Researcher: The target is a bacterial ACT domain-containing protein: MAKQLNIFIENRPGRLKSITGILSEAGLNIHAFTIQDRGDFGLIKLIVDKPKEAYLALADRGFACALKDIVAISIDDRPGNLLKLTTLLYDHQINVIDAYGFVIEPSKRGICCLEVENLKNHPNIDQLIQQEGFTILEDEKLYEI

The starting minibinder is: MSELEKLAQKVVDIAKIIYGNGDESEENYKELYKRLRELMDAYVESGEDYEDDIFEILEKVKR

In silico complex, binder last:
């Protein structure tokens, strides 16, 4: 399983600047992020190169953060592969809370990061995905991009 | 009131001081972060999916 860093924030200017500054001072790279604004509060979701170190750096500064298990999948960047993945998830009743992707080799390979609802209830999800010909990315390989 | 609801109420209480009353001191923001951290930690320890639940419980106690 890969780790996503979740940060709960208040909606005040400069929060993202503070977070990225702390990570930069710690020598940590952000590979991907998304922000969910929920009114008075929001949630920042980060993929970083050293998630434990990022967690500690932010927690030591008083941020409300946690590491969450996610499924990171290497997908050939061609038509139909995303439909194949989404069909697999539907057929096994796997609900995705959030998803984001990025290209690492244009026209060849991309990465899809899935936040799965009640992931602990899907202990075979890696095997199911691999049986369809997808590659699961572990912490070490996801963070080398 | 559940333990999670009590923690959520503390977050709402300090948020009302900051955003409702306009008392934006750094001490009040530090209190807000402390209470958010406590709520998040309690959800994580519960083993529940916490993202939507945190926001829902904050709305429940806000009224």
């Amino acid at each position: 399983m890969a780790k996503q860093l979740n940060i709960f924030i208040e909606n005040r200017p400069g929060r993202l600047k503070s977070i990225t500054g702390i990570l930069s001072e710690a020598g940590l790279n952000i590979h991907a992020f998304t922000i969910q604004d929920r009114g008075d509060f929001g949630l920042i979701k980060l993929i970083v190169d050293k998630p434990k170190e990022a967690y500690l750096a932010l927690a030591d500064r008083g941020f409300a953060c946690a590491l969450k298990d996610i499924v990171a999948i290497s997908i050939d960047d061609r038509p139909g592969n995303l439909l194949k993945l989404t069909t697999l998830l539907y057929d096994h009743q796997i609900n995705v809370i959030d998803a984001y992707g990025f290209v690492i080799e244009p026209s060849k390979r991309g990465i899809c990061c899935l936040e799965v609802e009640n992931l602990k209830n899907h202990p075979n999800i890696d095997q199911l995905i691999q049986q369809e010909g997808f590659t699961i990315l572990e912490d070490e390989k996801l963070y080398e991009i | 009131m559940s333990e999670l609801e009590k923690l959520a109420q503390k977050v709402v209480d300090i948020a009302k001081i900051i955003y409702g009353n306009g008392d934006e001191s750094e001490e009040n923001y530090k209190e807000l972060y402390k209470r958010l951290r406590e709520l998040m930690d309690a959800y994580v320890e519960s083993g529940e999916d916490y993202e939507d639940d945190i926001f829902e419980i904050l709305e429940k106690v806000k009224r």

What does the site look like?

Modeller: The binder's helices lie against target strands bearing hydrophobic Phe8, Phe41 and Leu43, bordered by charged Glu10, Arg38 and Lys68. All structures and outcomes here are predictions, not measurements, and real binding may differ.

Researcher: In the first trial, do Asp49→Thr and Phe55→Ser make the complex more or less stable?

Modeller: Less stable, by prediction, with no reliable pose. Binder Asp49 pairs with target Lys68, while Phe55 in helix 3 covers target Phe8, Phe41 and Leu43. Losing that charge or that large ring could be responsible.

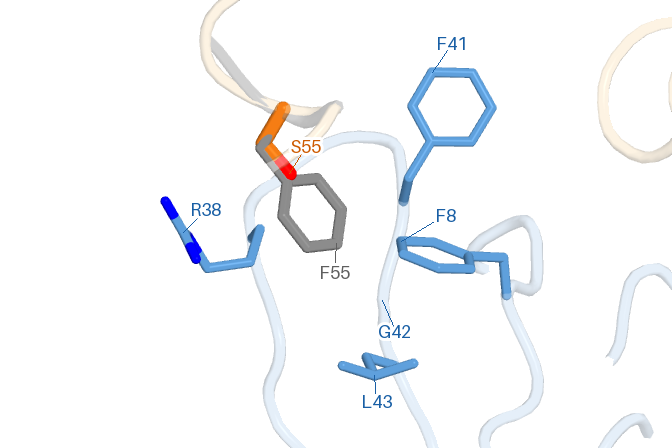
Phe55→Ser, overlaid on the earlier pose near target Phe8, Phe41 and Leu43, with old side chain gray, new orange and target blue. These views use one predicted model apiece and draw its polar contacts as dashes; the description keeps to bonds found in a majority of the models.

Researcher: Would swapping in Arg37→Gln and Asp49→Ser improve on the reference, our best design so far?

Modeller: No, it is a predicted lateral change. In helix 2, position 37 trades a hydrogen bond to target Ala59's backbone for one to Cys65's. Ser49 makes no lasting contact, so the loop's salt bridge seems dispensable in this combination.

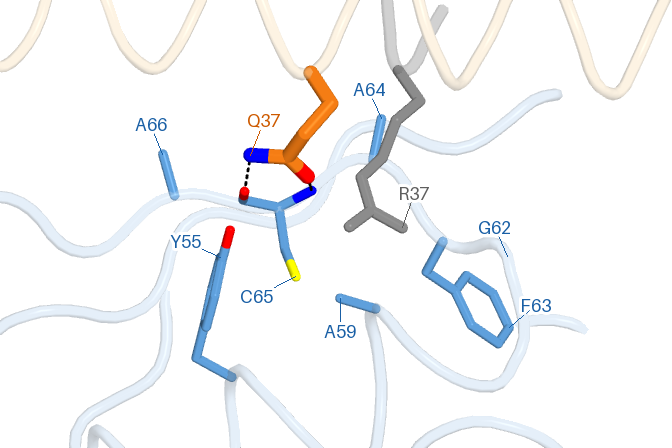
Arg37→Gln beside target Ala59, Ala64 and Cys65.

Researcher: Should Val44→Thr with Asp49→Leu raise or lower binding?

Modeller: Lower it, most likely, and the placement becomes uncertain. Binder Val44 only grazes target Ala66, while leucine brings a hydrocarbon into the charged surroundings of target Lys68 and Glu117. Neither mutation is isolated.

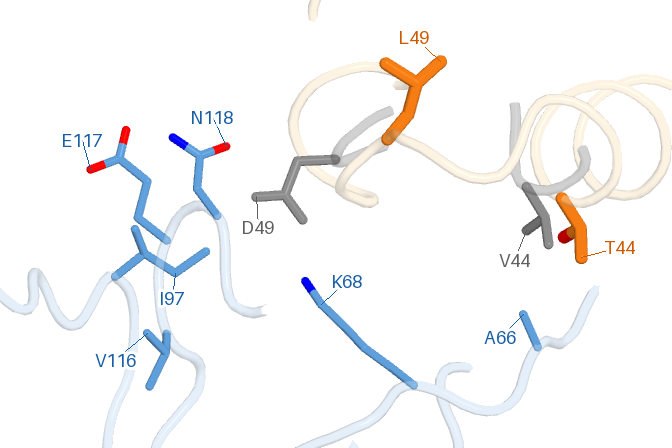
Asp49→Leu and Val44→Thr near target Ala66, Lys68 and Glu117.

Researcher: What does Asp53→Glu do to stability?

Modeller: The complex is predicted to be less stable, without a dependable pose. This helix 3 aspartate has no persistent target contact, so the contacts offer no explanation.

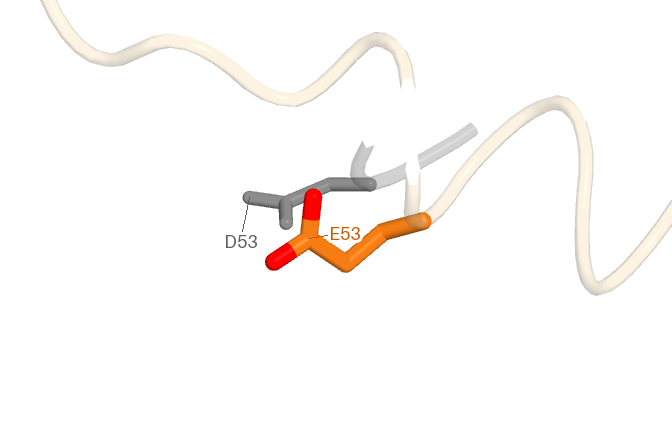
Asp53→Glu, with no target residue near enough to draw.

Researcher: Would Glu51→Leu plus Phe55→His be an improvement?

Modeller: No, a predicted setback, with uncertain docking. Binder Glu51 bridges to target Lys45 and Lys68 and hydrogen-bonds to Asn6, which leucine cannot do. Histidine also makes the ring at 55 smaller and more polar. Either could hurt.

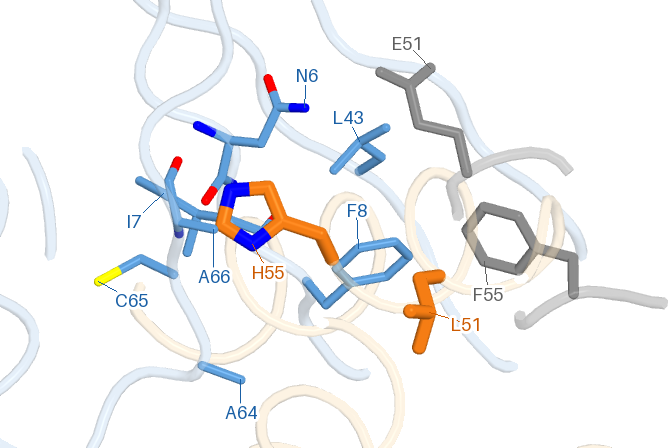
Glu51→Leu and Phe55→His overlaid on the earlier pose, with target Asn6, Phe8 and Leu43.

Researcher: Which way do Leu32→Gln and Val44→Ile move binding?

Modeller: Down, in the prediction, and no clear pose emerges. In helix 2, Leu32 rests against target Glu10 and Phe41. Glutamine may suit that aromatic neighbour poorly, or the larger Ile44 may fit badly.

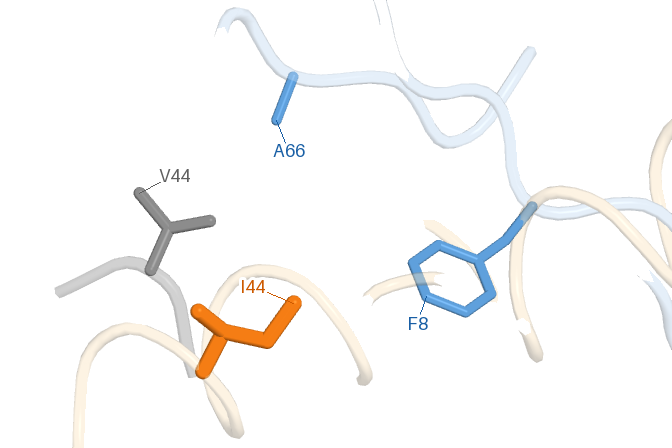
Val44→Ile overlaid on the earlier pose near target Phe8 and Ala66.

Researcher: Is the complex more stable with Tyr29→Asp and Leu36→Phe?

Modeller: Less stable, as modelled, with no trustworthy placement. Binder Tyr29 lies against target Glu10 and Arg12, and Leu36 against Phe41. Aspartate might repel Glu10, and phenylalanine might crowd the interface.

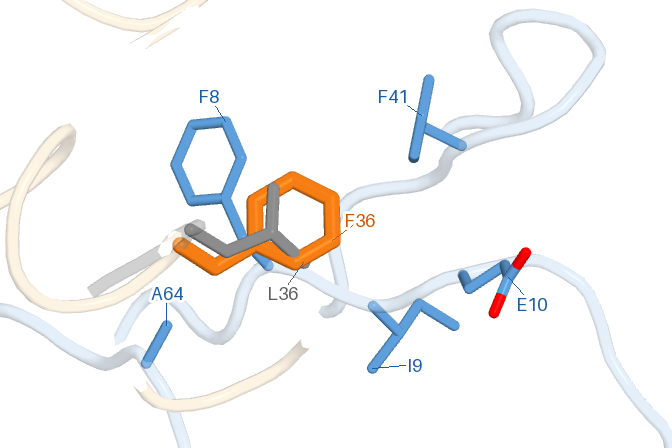
Leu36→Phe near target Phe8, Glu10 and Phe41.

Researcher: Would Asp52→Gln improve on the reference?

Modeller: Yes, a predicted improvement, and it becomes the reference. This helix 3 position exchanges a salt bridge with target Arg38 for a hydrogen bond. Elsewhere, binder Tyr19 gains a hydrogen bond to target Glu10, and binder Glu24 pairs with target Arg12. The benefit may come from that wider resettling.

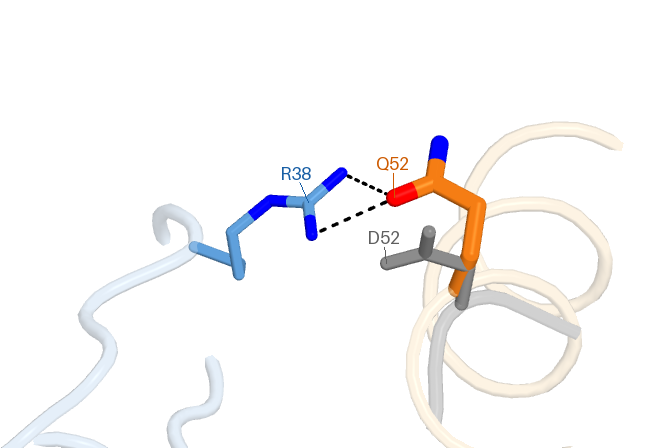
Asp52→Gln beside target Arg38.

Researcher: Should Arg37→Gly with Asp41→Asn raise or lower binding?

Modeller: Raise it, most likely, and both carry forward. Gly37 gives up arginine's hydrogen bond, by now to target Phe63's backbone. Binder Asp41 had no lasting contact, but Asn41 hydrogen-bonds to target Tyr55 and the Cys65 backbone and rests on Ala66. An amide can donate hydrogen bonds, and glycine may make room, though their contributions are inseparable here.

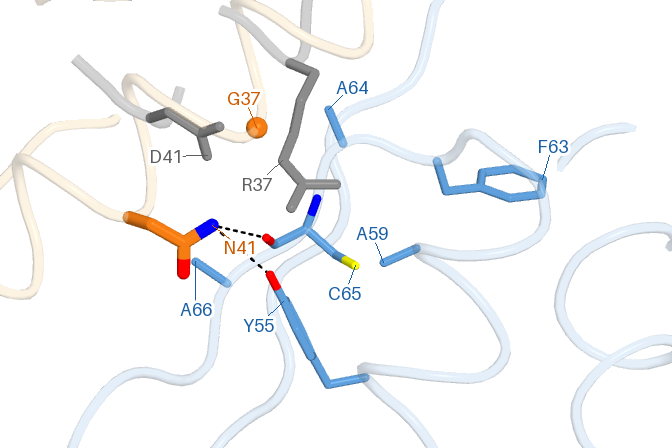
Arg37→Gly and Asp41→Asn near target Tyr55, Cys65 and Ala66.

Researcher: How stable is the complex with Gly37→Arg and Tyr50→Phe?

Modeller: Far less stable, by prediction, with no reliable pose. Arginine restores bulk where glycine skims target Ala64 and Cys65, while phenylalanine removes the hydroxyl that bonds to target Asn6. This trial cannot apportion the loss.

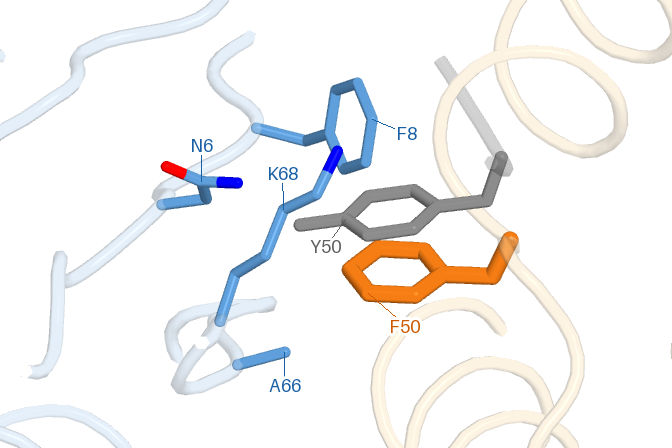
Tyr50→Phe near target Asn6, Phe8 and Lys68.

Researcher: Would Tyr19→His with Leu36→Tyr be a step forward?

Modeller: No, a large predicted setback, with docking unresolved. In helix 1, Tyr19 bonds to target Glu10 and touches Phe41, and histidine may fall short of them. Binder Leu36 now sits on target Phe8, where tyrosine may be too big.

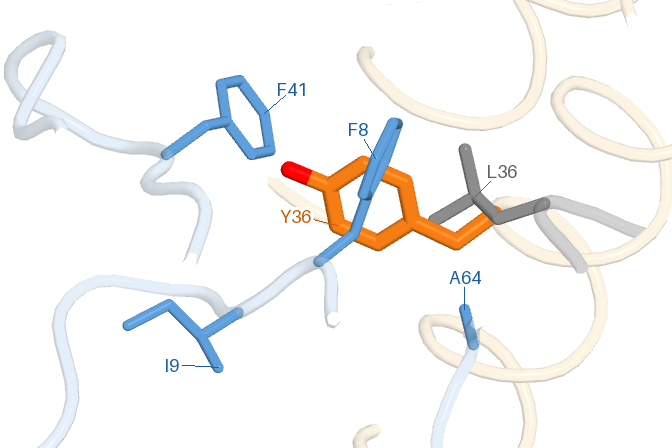
Leu36→Tyr near target Phe8, Phe41 and Ala64.

Researcher: And does Tyr29→Asn with Leu36→Tyr raise or lower binding?

Modeller: It is expected to lower it sharply, again without a clear pose. Binder Tyr29 only brushes target Glu10 at this stage. Every variant with a ring at 36 has lost, which suggests crowding, although each carried another mutation.

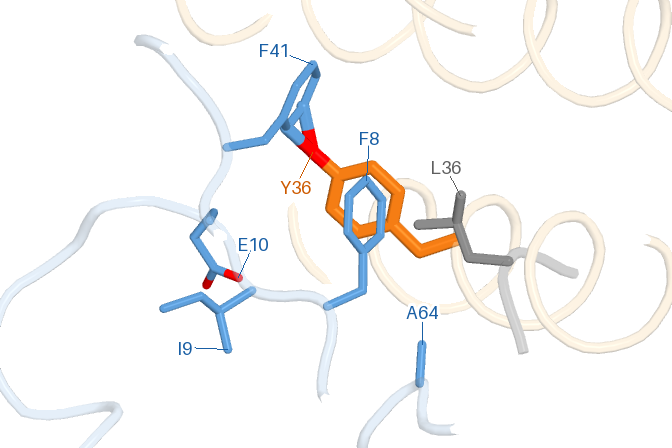
Leu36→Tyr near target Phe8, Glu10 and Ala64.

Researcher: What does Leu36→Ile alone do to stability?

Modeller: The prediction is about equally stable, so the reference stays. Isoleucine, the same size but branched differently, keeps target Phe8 and adds Ala64. Binder Tyr50 gains packing, but Asn41 loses its bond to target Tyr55, perhaps cancelling the gains.

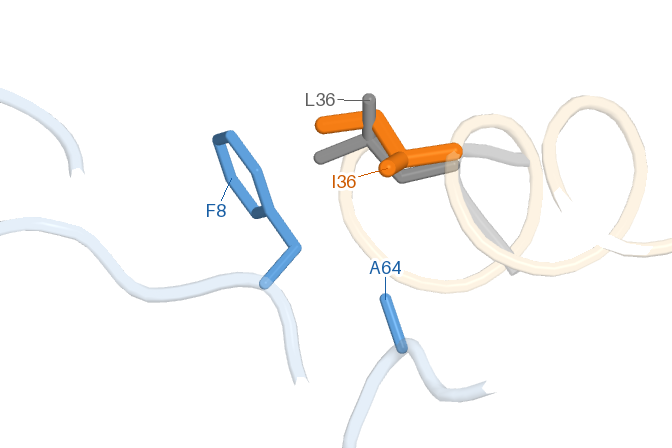
Leu36→Ile beside target Phe8 and Ala64.

Researcher: Would Asp49→Glu be an improvement?

Modeller: No, a predicted setback. Glutamate keeps the contacts with target Lys68, Ile97 and Asn118, but sits near target Glu115 instead of Glu117. Binder Glu51 loses its bridge to Lys68, so the longer acid may be disturbing its neighbour.

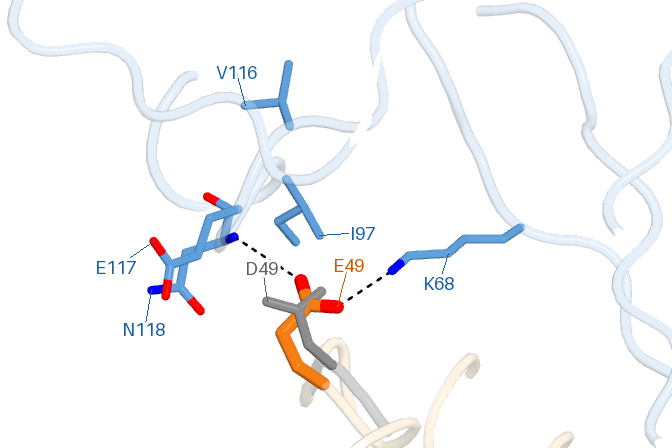
Asp49→Glu among target Lys68, Ile97, Glu117 and Asn118.

Researcher: Do Glu45→Lys and Phe55→Met raise or lower binding?

Modeller: Lower it, most likely. Binder position 45 has no stable target contact either way. Met55 retains target Phe8, Arg38, Phe41 and Gly42, but a flexible chain may fill that space less well than a ring. The charge reversal could also matter.

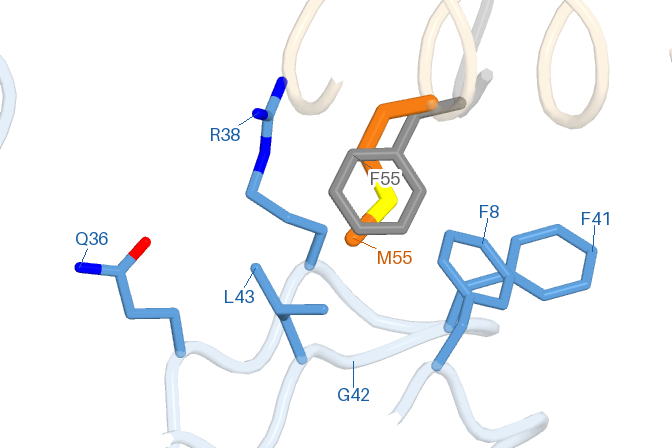
Phe55→Met among target Phe8, Arg38, Phe41 and Gly42.

Researcher: Is the complex more or less stable with Glu59→Asp?

Modeller: Less stable, as computed. Glu59 in helix 3 just reaches target Arg38, and the shorter aspartate does not. That contact is slight, so aspartate's weaker preference for helices may contribute.

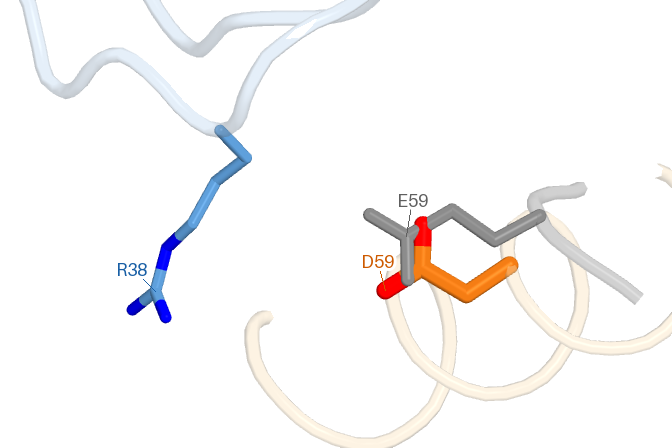
Glu59→Asp near target Arg38.

Researcher: Would Leu36→Ile together with Tyr50→Phe improve on the reference?

Modeller: Yes, a predicted improvement, and both are kept. Ile36 touches target Phe8 and Ala64, while Phe50 trades the hydrogen bond to target Asn6 for packing against Asn6 and Leu43. Ile36 alone was neutral, so Phe50 makes the difference in this background, perhaps by seating better without a hydroxyl. That casts suspicion on Arg37 in the earlier pairing.

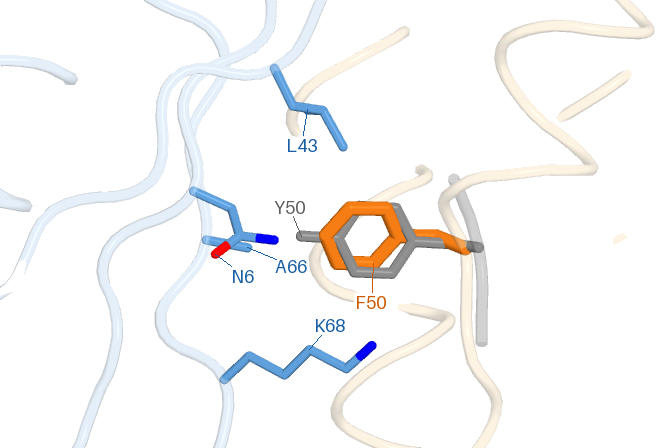
Tyr50→Phe beside target Asn6 and Leu43.

Researcher: Should Asp49→Glu with Lys60→Glu raise or lower binding?

Modeller: Lower it, in the prediction. Glu49 keeps target Lys68 but loses the backbone bond to Asn118, and binder Glu48 loses its bridge to target Lys120. Binder position 60 stays out of regular contact. The result fits the earlier loss with Glu49 alone.

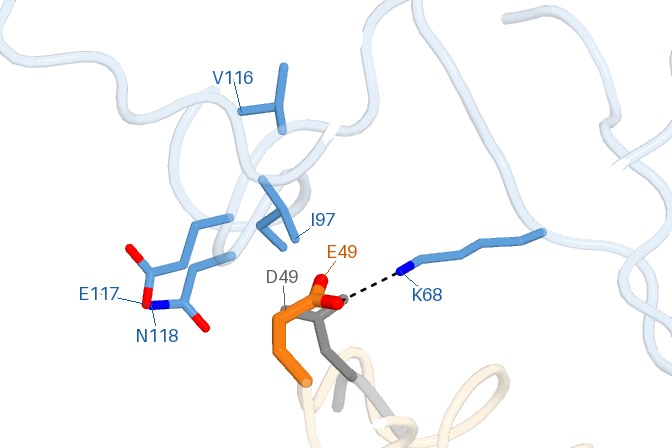
Asp49→Glu near target Lys68, Glu117 and Asn118.

Researcher: Which design is best overall?

Modeller: The one carrying Leu36→Ile, Arg37→Gly, Asp41→Asn, Tyr50→Phe and Asp52→Gln, predicted to be far better than the start, with a confidently modelled interface: MSELEKLAQKVVDIAKIIYGNGDESEENYKELYKRIGELMNAYVESGEDFEQDIFEILEKVKR

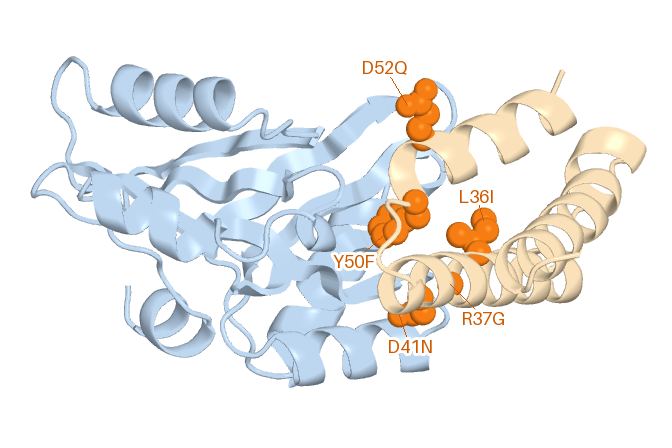
The final complex, with target pale blue, binder pale orange and changed side chains as orange spheres.

Researcher: So what does this target want from a binder?

Modeller: The predictions favor a hydrophobic centre over target Phe8, Phe41 and Leu43, formed by binder Phe50, Ile54, Phe55, Leu58 and an aliphatic residue at 36, with Met40 alongside on target Ala64 to Ala66. Around it, they favor Gly37 paired with an amide at 41, and glutamine at 52. Binder Tyr19 and Tyr33 supply hydrogen bonds to target Glu10, while Asp49 and Glu51 meet target Lys68, and Glu59 reaches target Arg38.

They disfavor lengthening Asp49 or Asp53 to glutamate and shortening Glu59. On weaker evidence from paired mutations, they also argue against rings at 36, restoring arginine at 37 beside Asn41, and replacing Phe55.